Interviewer: A loop tyrosine, flanked by a proline and with a phenylalanine close by, stands out at this site on a cupin type-2 domain-containing protein. The binder is an antibody Fv.

The target sequence is: MTKNENVKNGVIFPVGEENPYGTFFSGKSYLDMLVNDPDIDVSVGNVTFEPGTRNNWHVHYGYQILLVTGGEGWYQEAGKPARHLVPGDVVVAKKDVKHWHGATKDSWFEHLAITSGKSEFLEPVSDTEYNELEVK

The starting design is: VH: QVQLVQSGAEVKKPGASVKVSCKAFGYTFTSHLMHWVRQAPGQGLEWVGWIFIKFGDTNYAQKFQGRVTMTRDTSISTAYMELSRLRSDDTAVYYCARLAKRINGLDIWGQGTMVTVSS VL: DIQMTQSPSSVSASVGDRVTIACRASESIDNYLNWYQQRPGKAPQLLIYAASKLASGVPSRFSGSGSGTDFTLTINSLQPEDFATYYCQQSYGSRFTFGGGTKLEIK

Computed backbone of the complex, before any changes:
């Protein structure tokens, strides 16, 4: 039985278009920019991940705050165990911390991203690494 | 009918700047990253960087940090690359190239713009 | 940055030959490796992506293989239009790098 197959239920923000940053994701994702104003020093995007989809390892030269709004996902900092994410969870990725996030194998995943400063995407998260993760 | 059309050849003196344009046709310009790649005469390909067309964020190769600026004007589907403080070893053909939406490859290339830096 | 090394730098071959070109990455890039063909005086064209997948319109005589650090482009039954320079390029992460190129010349 797949969890949260209909992520549209309880989704508040638009899914948007296929993610133009998709080259830095393993799998298909969607992006809608809610705040992208040159006079505002953060951006706010709604990011939706198909099951099994995750971004590459990356860093922010400012920070990133994730507000989980739907489905189930993972967040992992380099050298630490992955954290399972559910709606209502809040993640703070601090300056220069290498991390990744994305959907679980069996669920859509959706979060808001509040991002300050430049981001740099690094290597992909391998299928081997990703597929060893278990929801407990 | 998807194509990228670049501005014409430029001759510059050392210390000047050059701005190359790249106009997109036949696809949704804002849905792709645009890469810039250069090739000195008789040499291989060298990656300069990319711009994310929709939002304007950039990533530059280390050797060009501080000298290159990539911009775009979405109202005319045109990307730009400006290289400042030119020196003779910047003489090259400069290409724009579209990153394919679902593949991680440069699938459409402009015809190239020759930039010659000489005194 | 990830360094890409191509060998040989040039190769001479005849129409109908089978040609193999090697590319090595300085660190593992899984299958994030592309190949480009550049004919004299022309822009490069995407040939292979994801190490082994043919780009649209590319003839089946071209094939790619490898993963990790070692990759190979193979051209079976070389045609006159295949005399060109070939570049590998890693697409691992956000910063691309190209190999030095392999010029394929008529013998």
């Amino acid at each position: 039985m797949t969890k949260n197959e209909n992520v549209k239920n309880g989704v508040i923000f638009p899914v948007g278009e296929e993610n133009p940053y998709g080259t830095f994701f393993s799998g298909k994702s969607y992006l809608d920019m809610l705040v992208n104003d040159p006079d505002i020093d953060v951006s706010v995007g709604n990011v939706t991940f198909e099951p099994g989809t995750r971004n590459n390892w990356h860093v922010h030269y400012g920070y990133q705050i994730l507000l989980v709004t739907g489905g189930e996902g993972w967040y992992q900092e380099a050298g630490k165990p992955a954290r399972h994410l559910v709606p209502g969870d809040v993640v703070v990725a601090k300056k220069d911390v290498k991390h990744w996030h994305g959907a679980t194998k069996d669920s859509w995943f959706e979060h808001l991203a509040i991002t300050s400063g430049k981001s740099e995407f690094l290597e992909p998260v391998s299928d081997t690494e990703y597929n060893e993760l278990e929801v407990k | 009918q998807v194509q990228l059309v670049q501005s014409g050849a430029e001759v510059k003196k050392p210390g000047a700047s050059v701005k190359v344009s790249c106009k997109a046709f036949g696809y949704t310009f804002t849905s792709h990253l645009m890469h810039w790649v250069r090739q000195a005469p008789g040499q291989g390909l060298e990656w300069v960087g990319w711009i994310f067309i929709k939002f304007g964020d950039t990533n530059y190769a280390q050797k060009f940090q501080g000298r290159v600026t990539m911009t775009r004007d979405t109202s005319i589907s045109t990307a730009y690359m400006e290289l400042s403080r030119l020196r003779s070893d910047d003489t090259a053909v400069y290409y724009c190239a579209r990153l394919a939406k679902r593949i991680n490859g440069l699938d459409i290339w402009g015809q190239g713009t020759m930039v010659t830096v000489s005194s | 940055d990830i360094q890409m090394t191509q060998s040989p730098s040039s190769v001479s071959a005849s129409v109908g030959d089978r040609v193999t070109i090697a590319c090595r990455a300085s660190e593992s890039i899984d299958n994030y490796l592309n190949w480009y063909q550049q004919r004299p005086g022309k822009a490069p064209q995407l040939l292979i992506y994801a190490a082994s997948k043919l780009a649209s319109g590319v003839p089946s005589r071209f094939s790619g293989s490898g993963s990790g650090t070692d990759f190979t482009l193979t051209i079976n039954s070389l045609q006159p239009e295949d005399f060109a320079t070939y570049y590998c390029q890693q697409s691992y992460g956000s910063r691309f790098t190209f190999g030095g190129g392999t010029k394929l010349e008529i013998k």

How do they meet?

Designer: That tyrosine is Y21. Target residues have no prefix, while H: and L: mark the binder's heavy and light chains, each numbered sequentially. H:F52, H:F55 and H:D57 surround Y21, while H:L33, H:W50 and L:S94 lie against F24. All the structures and binding effects we discuss are predicted by computation, not measured.

Interviewer: What happens in the first trial, H:R102W with L:R95S?

Designer: H:R102 forms a salt bridge with E18 and lies against the similarly charged K28, while L:R95 pairs with E120. Replacing them is predicted to diminish binding greatly. No reliable pose emerges, so the lost charge pairs are only a plausible cause.

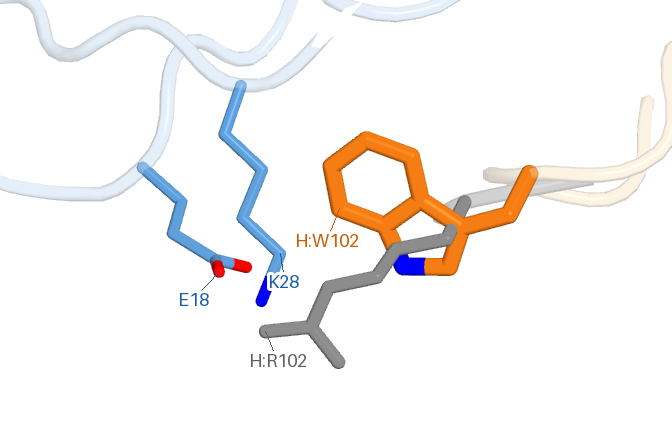
H:R102W is shown near E18 and K28, with the old side chain gray, the new one orange and target residues blue. Dashes in these pictures mark polar contacts in a single prediction; some don't hold up in repeat predictions, and the text doesn't count them.

Interviewer: What about H:L33F with L:Y92F?

Designer: H:L33 rests on F24, and L:Y92 on E123 and P124. This variant ranks far worse than the start. It cannot be placed with confidence, and either the added bulk or the missing hydroxyl could be responsible.

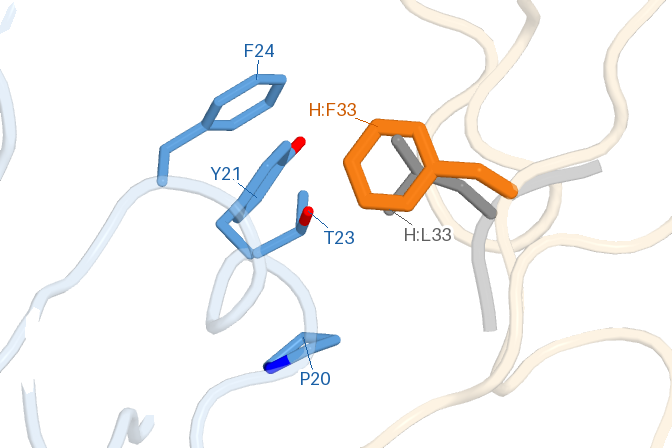
H:L33F is shown with P20, Y21, T23 and F24.

Interviewer: And if H:L33F comes with H:S31D instead?

Designer: H:S31 only grazes P20, and the leucine meets F24 as before. Predicted binding is essentially unchanged, so the start remains the running best. H:F33 reaches Y21, T23 and F24, while H:D31 makes no lasting contact. The ring seems tolerable, casting suspicion on L:Y92F in the previous trial, unless the aspartate compensates here.

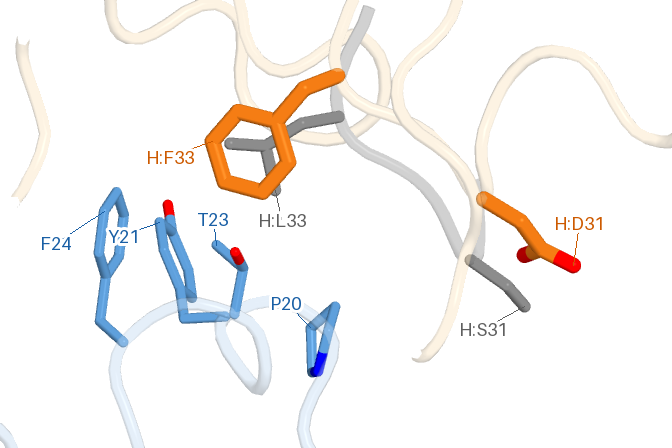
H:L33F and H:S31D are shown with P20, Y21, T23 and F24.

Interviewer: How does H:F52W with L:D30G fare?

Designer: H:F52 sits against P20 and Y21, and L:D30 brushes S126. The modelled interaction gets much weaker, with no dependable pose. Tryptophan may crowd the target loop, though glycine could also loosen CDR-L1.

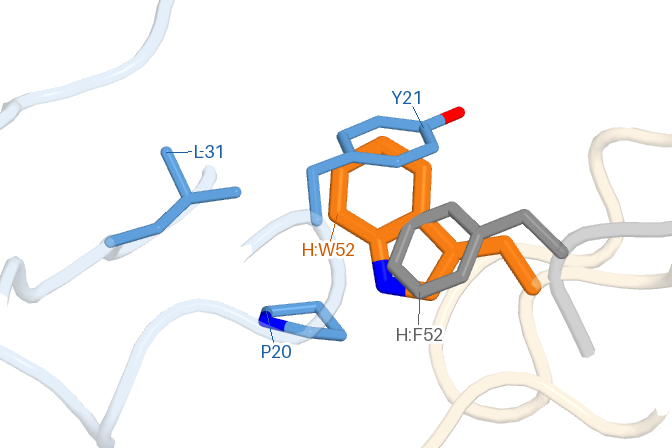
H:F52W is shown with P20, Y21 and L31.

Interviewer: What do H:N59S and L:R95L do?

Designer: Both original residues face E120, the asparagine faintly and the arginine through a salt bridge. The pair is computed to be unfavorable. Neither replacement holds a target contact, which suggests the charge pairing is useful.

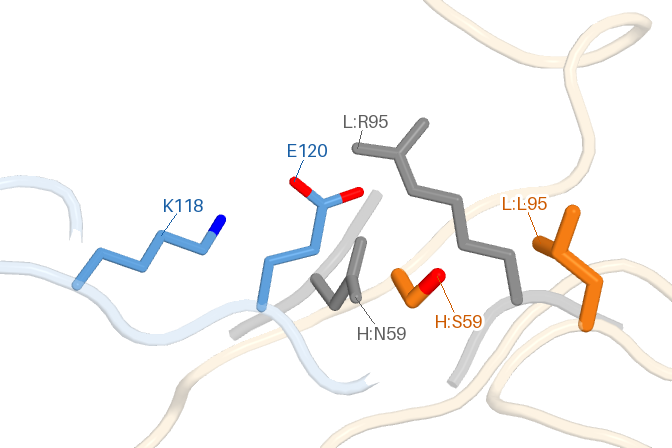
L:R95L and H:N59S are shown with K118 and E120.

Interviewer: And H:F52W together with L:S94N?

Designer: H:F52 covers P20 and Y21, while L:S94 touches F24 and F121 and hydrogen-bonds to the F121 backbone. This design is expected to be a much weaker binder. Its placement is uncertain. Tryptophan is common to two poor results, but it never appears alone.

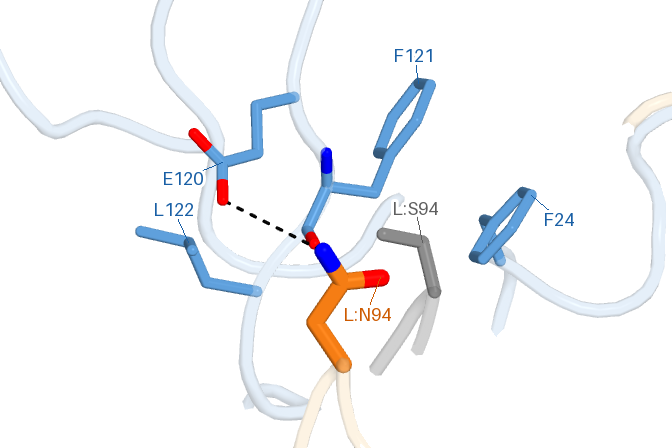
L:S94N is shown with F24, E120, F121 and L122.

Interviewer: What comes of H:F52N with H:K101S?

Designer: The same phenylalanine leaves P20 and Y21, along with a lysine that skims E18. The pair is predicted to boost binding and becomes the running best. H:N52 keeps contact with Y21, H:S101 meets T23, and H:K54 and H:F55 settle onto P20. H:F55 leaves N36, and L:S94 loses its backbone hydrogen bond. Smaller polar residues may let the heavy chain fit the loop more closely, though the credit cannot be divided.

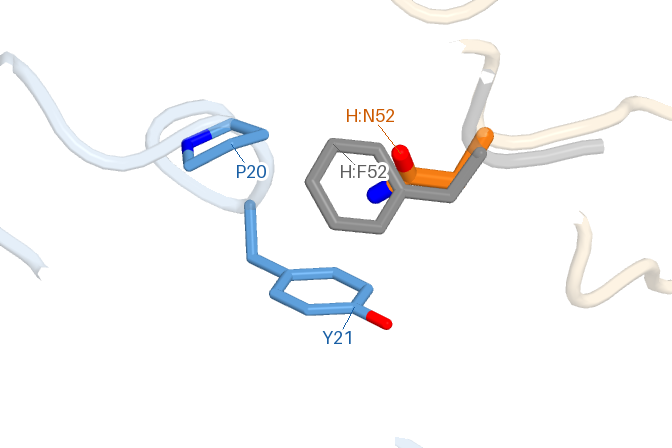
H:F52N is shown with P20 and Y21.

Interviewer: From that design, what about H:D57I with L:S94F?

Designer: H:D57 lies against Y21 and hydrogen-bonds to it, and L:S94 touches F24. The combination is computed to be strongly unfavorable and yields no trustworthy pose. Isoleucine cannot supply that hydrogen bond, and phenylalanine may be too large for the serine's place.

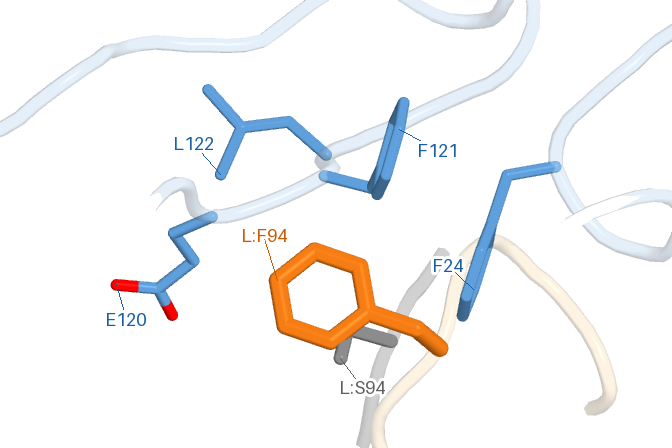
L:S94F is shown with F24, E120, F121 and L122.

Interviewer: What does H:G105D do alone?

Designer: This CDR-H3 glycine has no stable contact with the target. The substitution ranks far worse than the running best. The aspartate makes none either, but H:S101 leaves T23, H:N104 moves against it, and H:R102 shifts onto E18 and K28. The loop may need glycine's small size or flexibility to keep its shape.

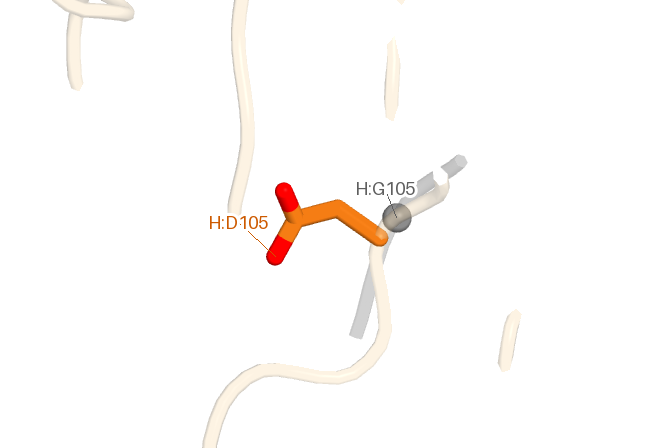
H:G105D is shown with no target residue near enough to draw.

Interviewer: How about H:D57G with H:R102G?

Designer: H:D57 hydrogen-bonds to Y21, and H:R102 now does so to the backbone of G22 and G27. Removing both side chains is predicted to diminish binding sharply. There is no reliable structure, but lost hydrogen bonds and floppier loops are both plausible reasons.

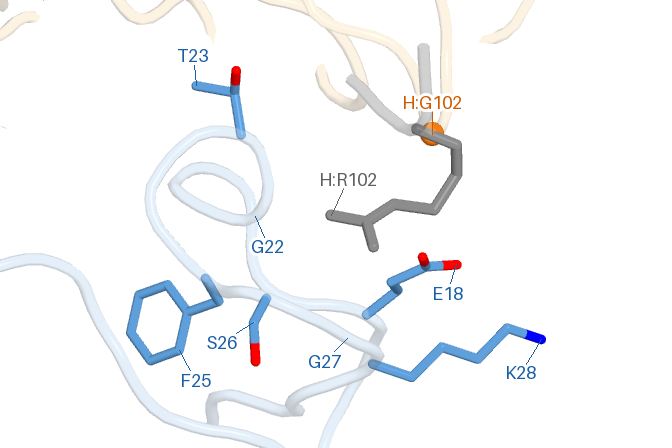
H:R102G is shown with E18, G22, S26, G27 and K28.

Interviewer: And H:L106D alone?

Designer: This leucine also lacks any lasting target contact. The modelled interaction gets stronger, and H:L106D joins the running best. The aspartate stays off the target, but H:I103 reaches G27, and H:R102 gains a salt bridge with D127 while nearing the positive R54. H:L99 loses its packing on T23, H:N104 its hydrogen bond there, and L:S94 its contact with F24. The benefit is probably indirect, through a rearranged CDR-H3.

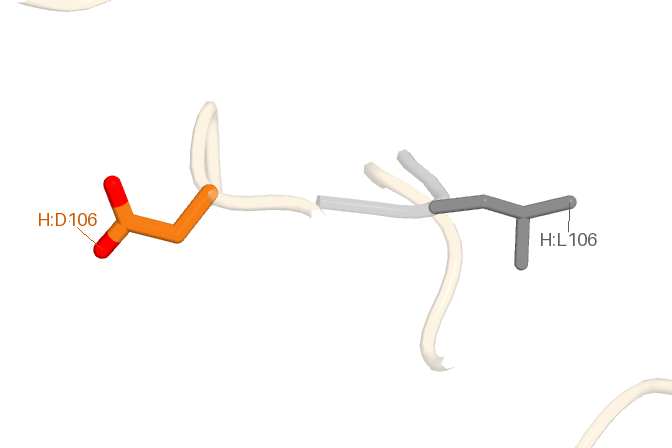
H:L106D is shown with no target residue near enough to draw.

Interviewer: What follows from H:S31R with H:F55Y?

Designer: H:S31 lightly brushes E17 through P20, while H:F55 nestles among P20, Y21, L31 and M33. The result is expected to be a far weaker binder. H:Y55 keeps those neighbours, H:R31 stays peripheral, and H:K54 even gains a salt bridge with E17, so the contacts don't explain the drop.

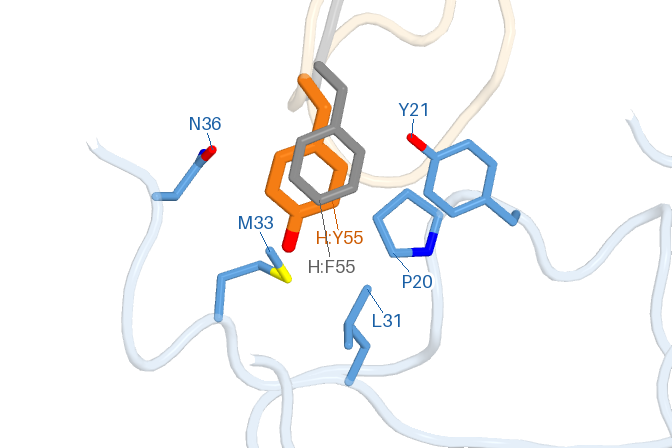
H:F55Y is shown with P20, Y21, L31, M33 and N36.

Interviewer: How does L:Y92N compare?

Designer: The tyrosine lies on E123 and P124. Asparagine ranks worse. It touches the same residues, and H:I103 gains K28, but a small amide probably covers proline less well than a ring does. Given the earlier pair containing L:Y92F, the hydroxyl may matter too.

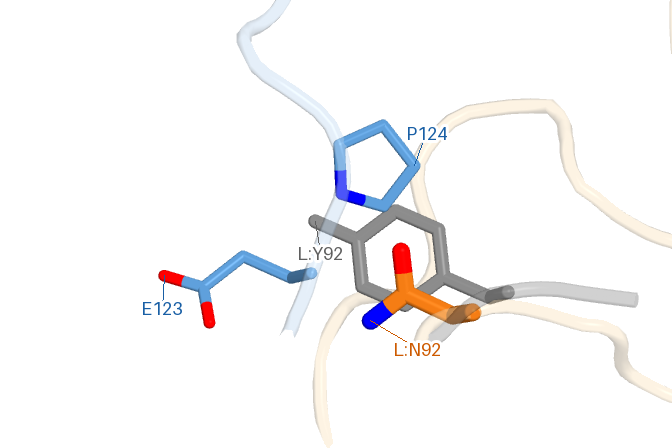
L:Y92N is shown with E123 and P124.

Interviewer: What about H:K54Y with L:S91D?

Designer: H:K54 leans on P20, and L:S91 has no persistent target contact. The pair is computed to be favorable, and both enter the running best. H:Y54 spans P20 and M33, H:F55 gives up P20, and L:D91 stays off the target. An aromatic ring plausibly suits this nonpolar patch, although the aspartate may contribute indirectly.

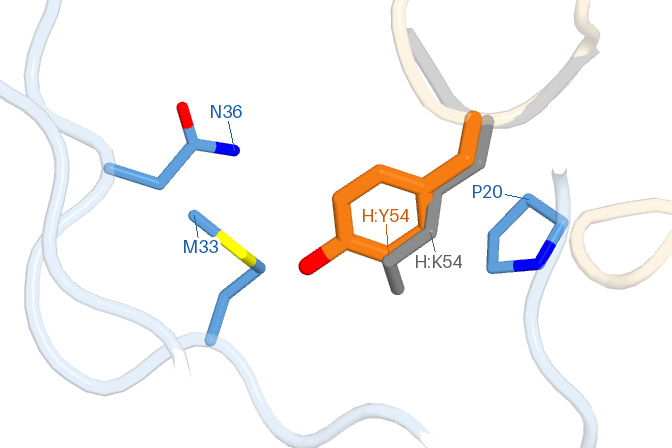
H:K54Y is shown with P20, M33 and N36.

Interviewer: And H:Y54D with H:R102Y?

Designer: H:Y54 covers P20 and M33, while H:R102 rests on S26 and pairs with D127, close to R54. The modelled interaction becomes far weaker, and no pose is convincing. A charge on the nonpolar patch, the lost salt bridge, or both could account for it.

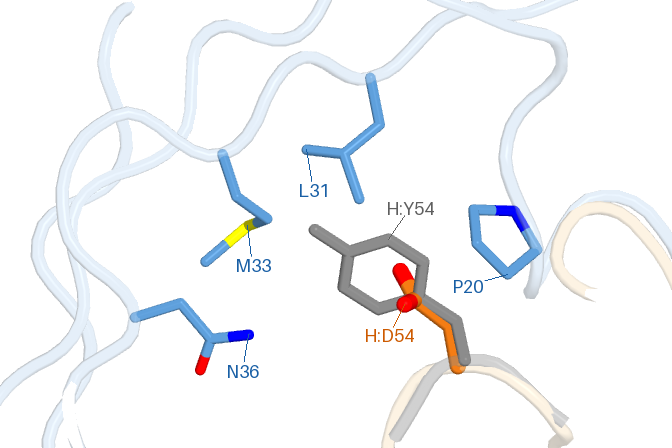
H:Y54D is shown with P20, L31, M33 and N36.

Interviewer: What is the effect of H:L33I with H:D57M?

Designer: H:L33 now touches T23 and F24, and H:D57 retains its hydrogen bond to Y21. These substitutions are predicted to diminish binding. H:I33 keeps only F24, H:M57 turns to K118, and H:W50 picks up Y21. That new packing apparently fails to make up for the lost hydrogen bond and T23 contact.

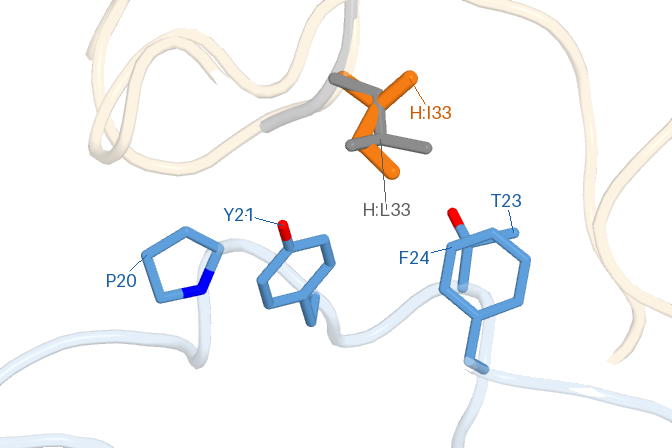
H:L33I is shown with P20, Y21, T23 and F24.

Interviewer: And H:L33I with H:F55M?

Designer: The leucine meets T23 and F24, and the phenylalanine Y21, L31 and M33. This variant ranks far worse than the running best. H:I33 again loses T23, and H:M55 holds Y21 and M33 but cedes L31 to H:Y54. Since the drop exceeds that of the other H:L33I pair, a flexible methionine is probably a poor stand-in for the flat ring.

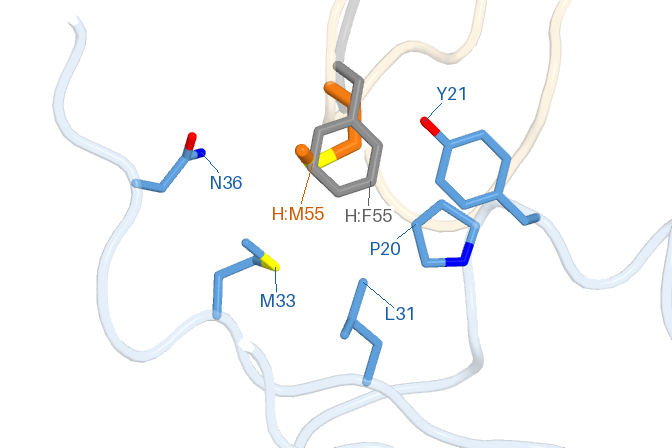
H:F55M is shown with P20, Y21, L31, M33 and N36.

Interviewer: Which design is best overall?

Designer: The one carrying H:F52N, H:K54Y, H:K101S, H:L106D and L:S91D. It ranks far better than the start, and its interface is predicted with confidence.

Its sequence is: VH: QVQLVQSGAEVKKPGASVKVSCKAFGYTFTSHLMHWVRQAPGQGLEWVGWINIYFGDTNYAQKFQGRVTMTRDTSISTAYMELSRLRSDDTAVYYCARLASRINGDDIWGQGTMVTVSS VL: DIQMTQSPSSVSASVGDRVTIACRASESIDNYLNWYQQRPGKAPQLLIYAASKLASGVPSRFSGSGSGTDFTLTINSLQPEDFATYYCQQDYGSRFTFGGGTKLEIK

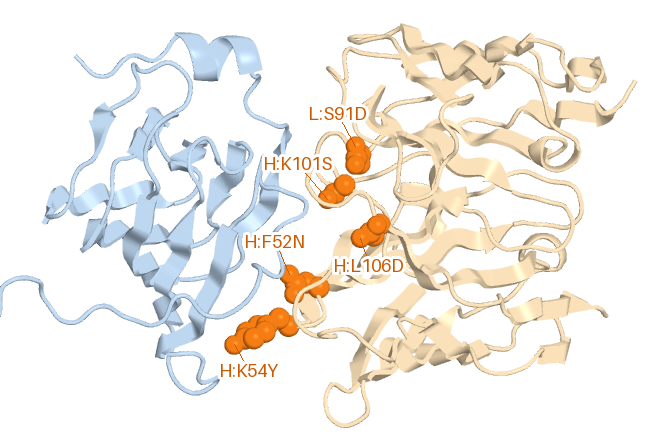
The whole final complex is shown with the target pale blue, the binder pale orange and side chains that differ from the start as orange spheres.

Interviewer: So what does this target want from a binder?

Designer: The predictions favor a close fit around the loop from P20 to F24. In CDR-H2, that means compact polar residues beside aromatic ones. H:N52 hydrogen-bonds to the P20 backbone and H:D57 to Y21, while H:Y54 and H:F55 together cover P20, Y21, L31 and M33. H:L33, H:W50 and the small L:S94 gather around F24.

In CDR-H3, they favor a small H:S101 at T23, a nonpolar H:I103 along G22, S26 and G27, and a positive H:R102 facing D127. Behind these, glycine is preferred to aspartate at H:105, and aspartate to leucine at H:106. The light chain lays its tyrosines L:Y32 and L:Y92 on P124.

Single substitutions argue against H:G105D and L:Y92N. With less certainty, because they come in pairs, the predictions also disfavor tryptophan at H:52, isoleucine at H:33, aspartate at H:54, larger residues at L:94, and replacing H:F55, H:D57, H:R102 or L:R95.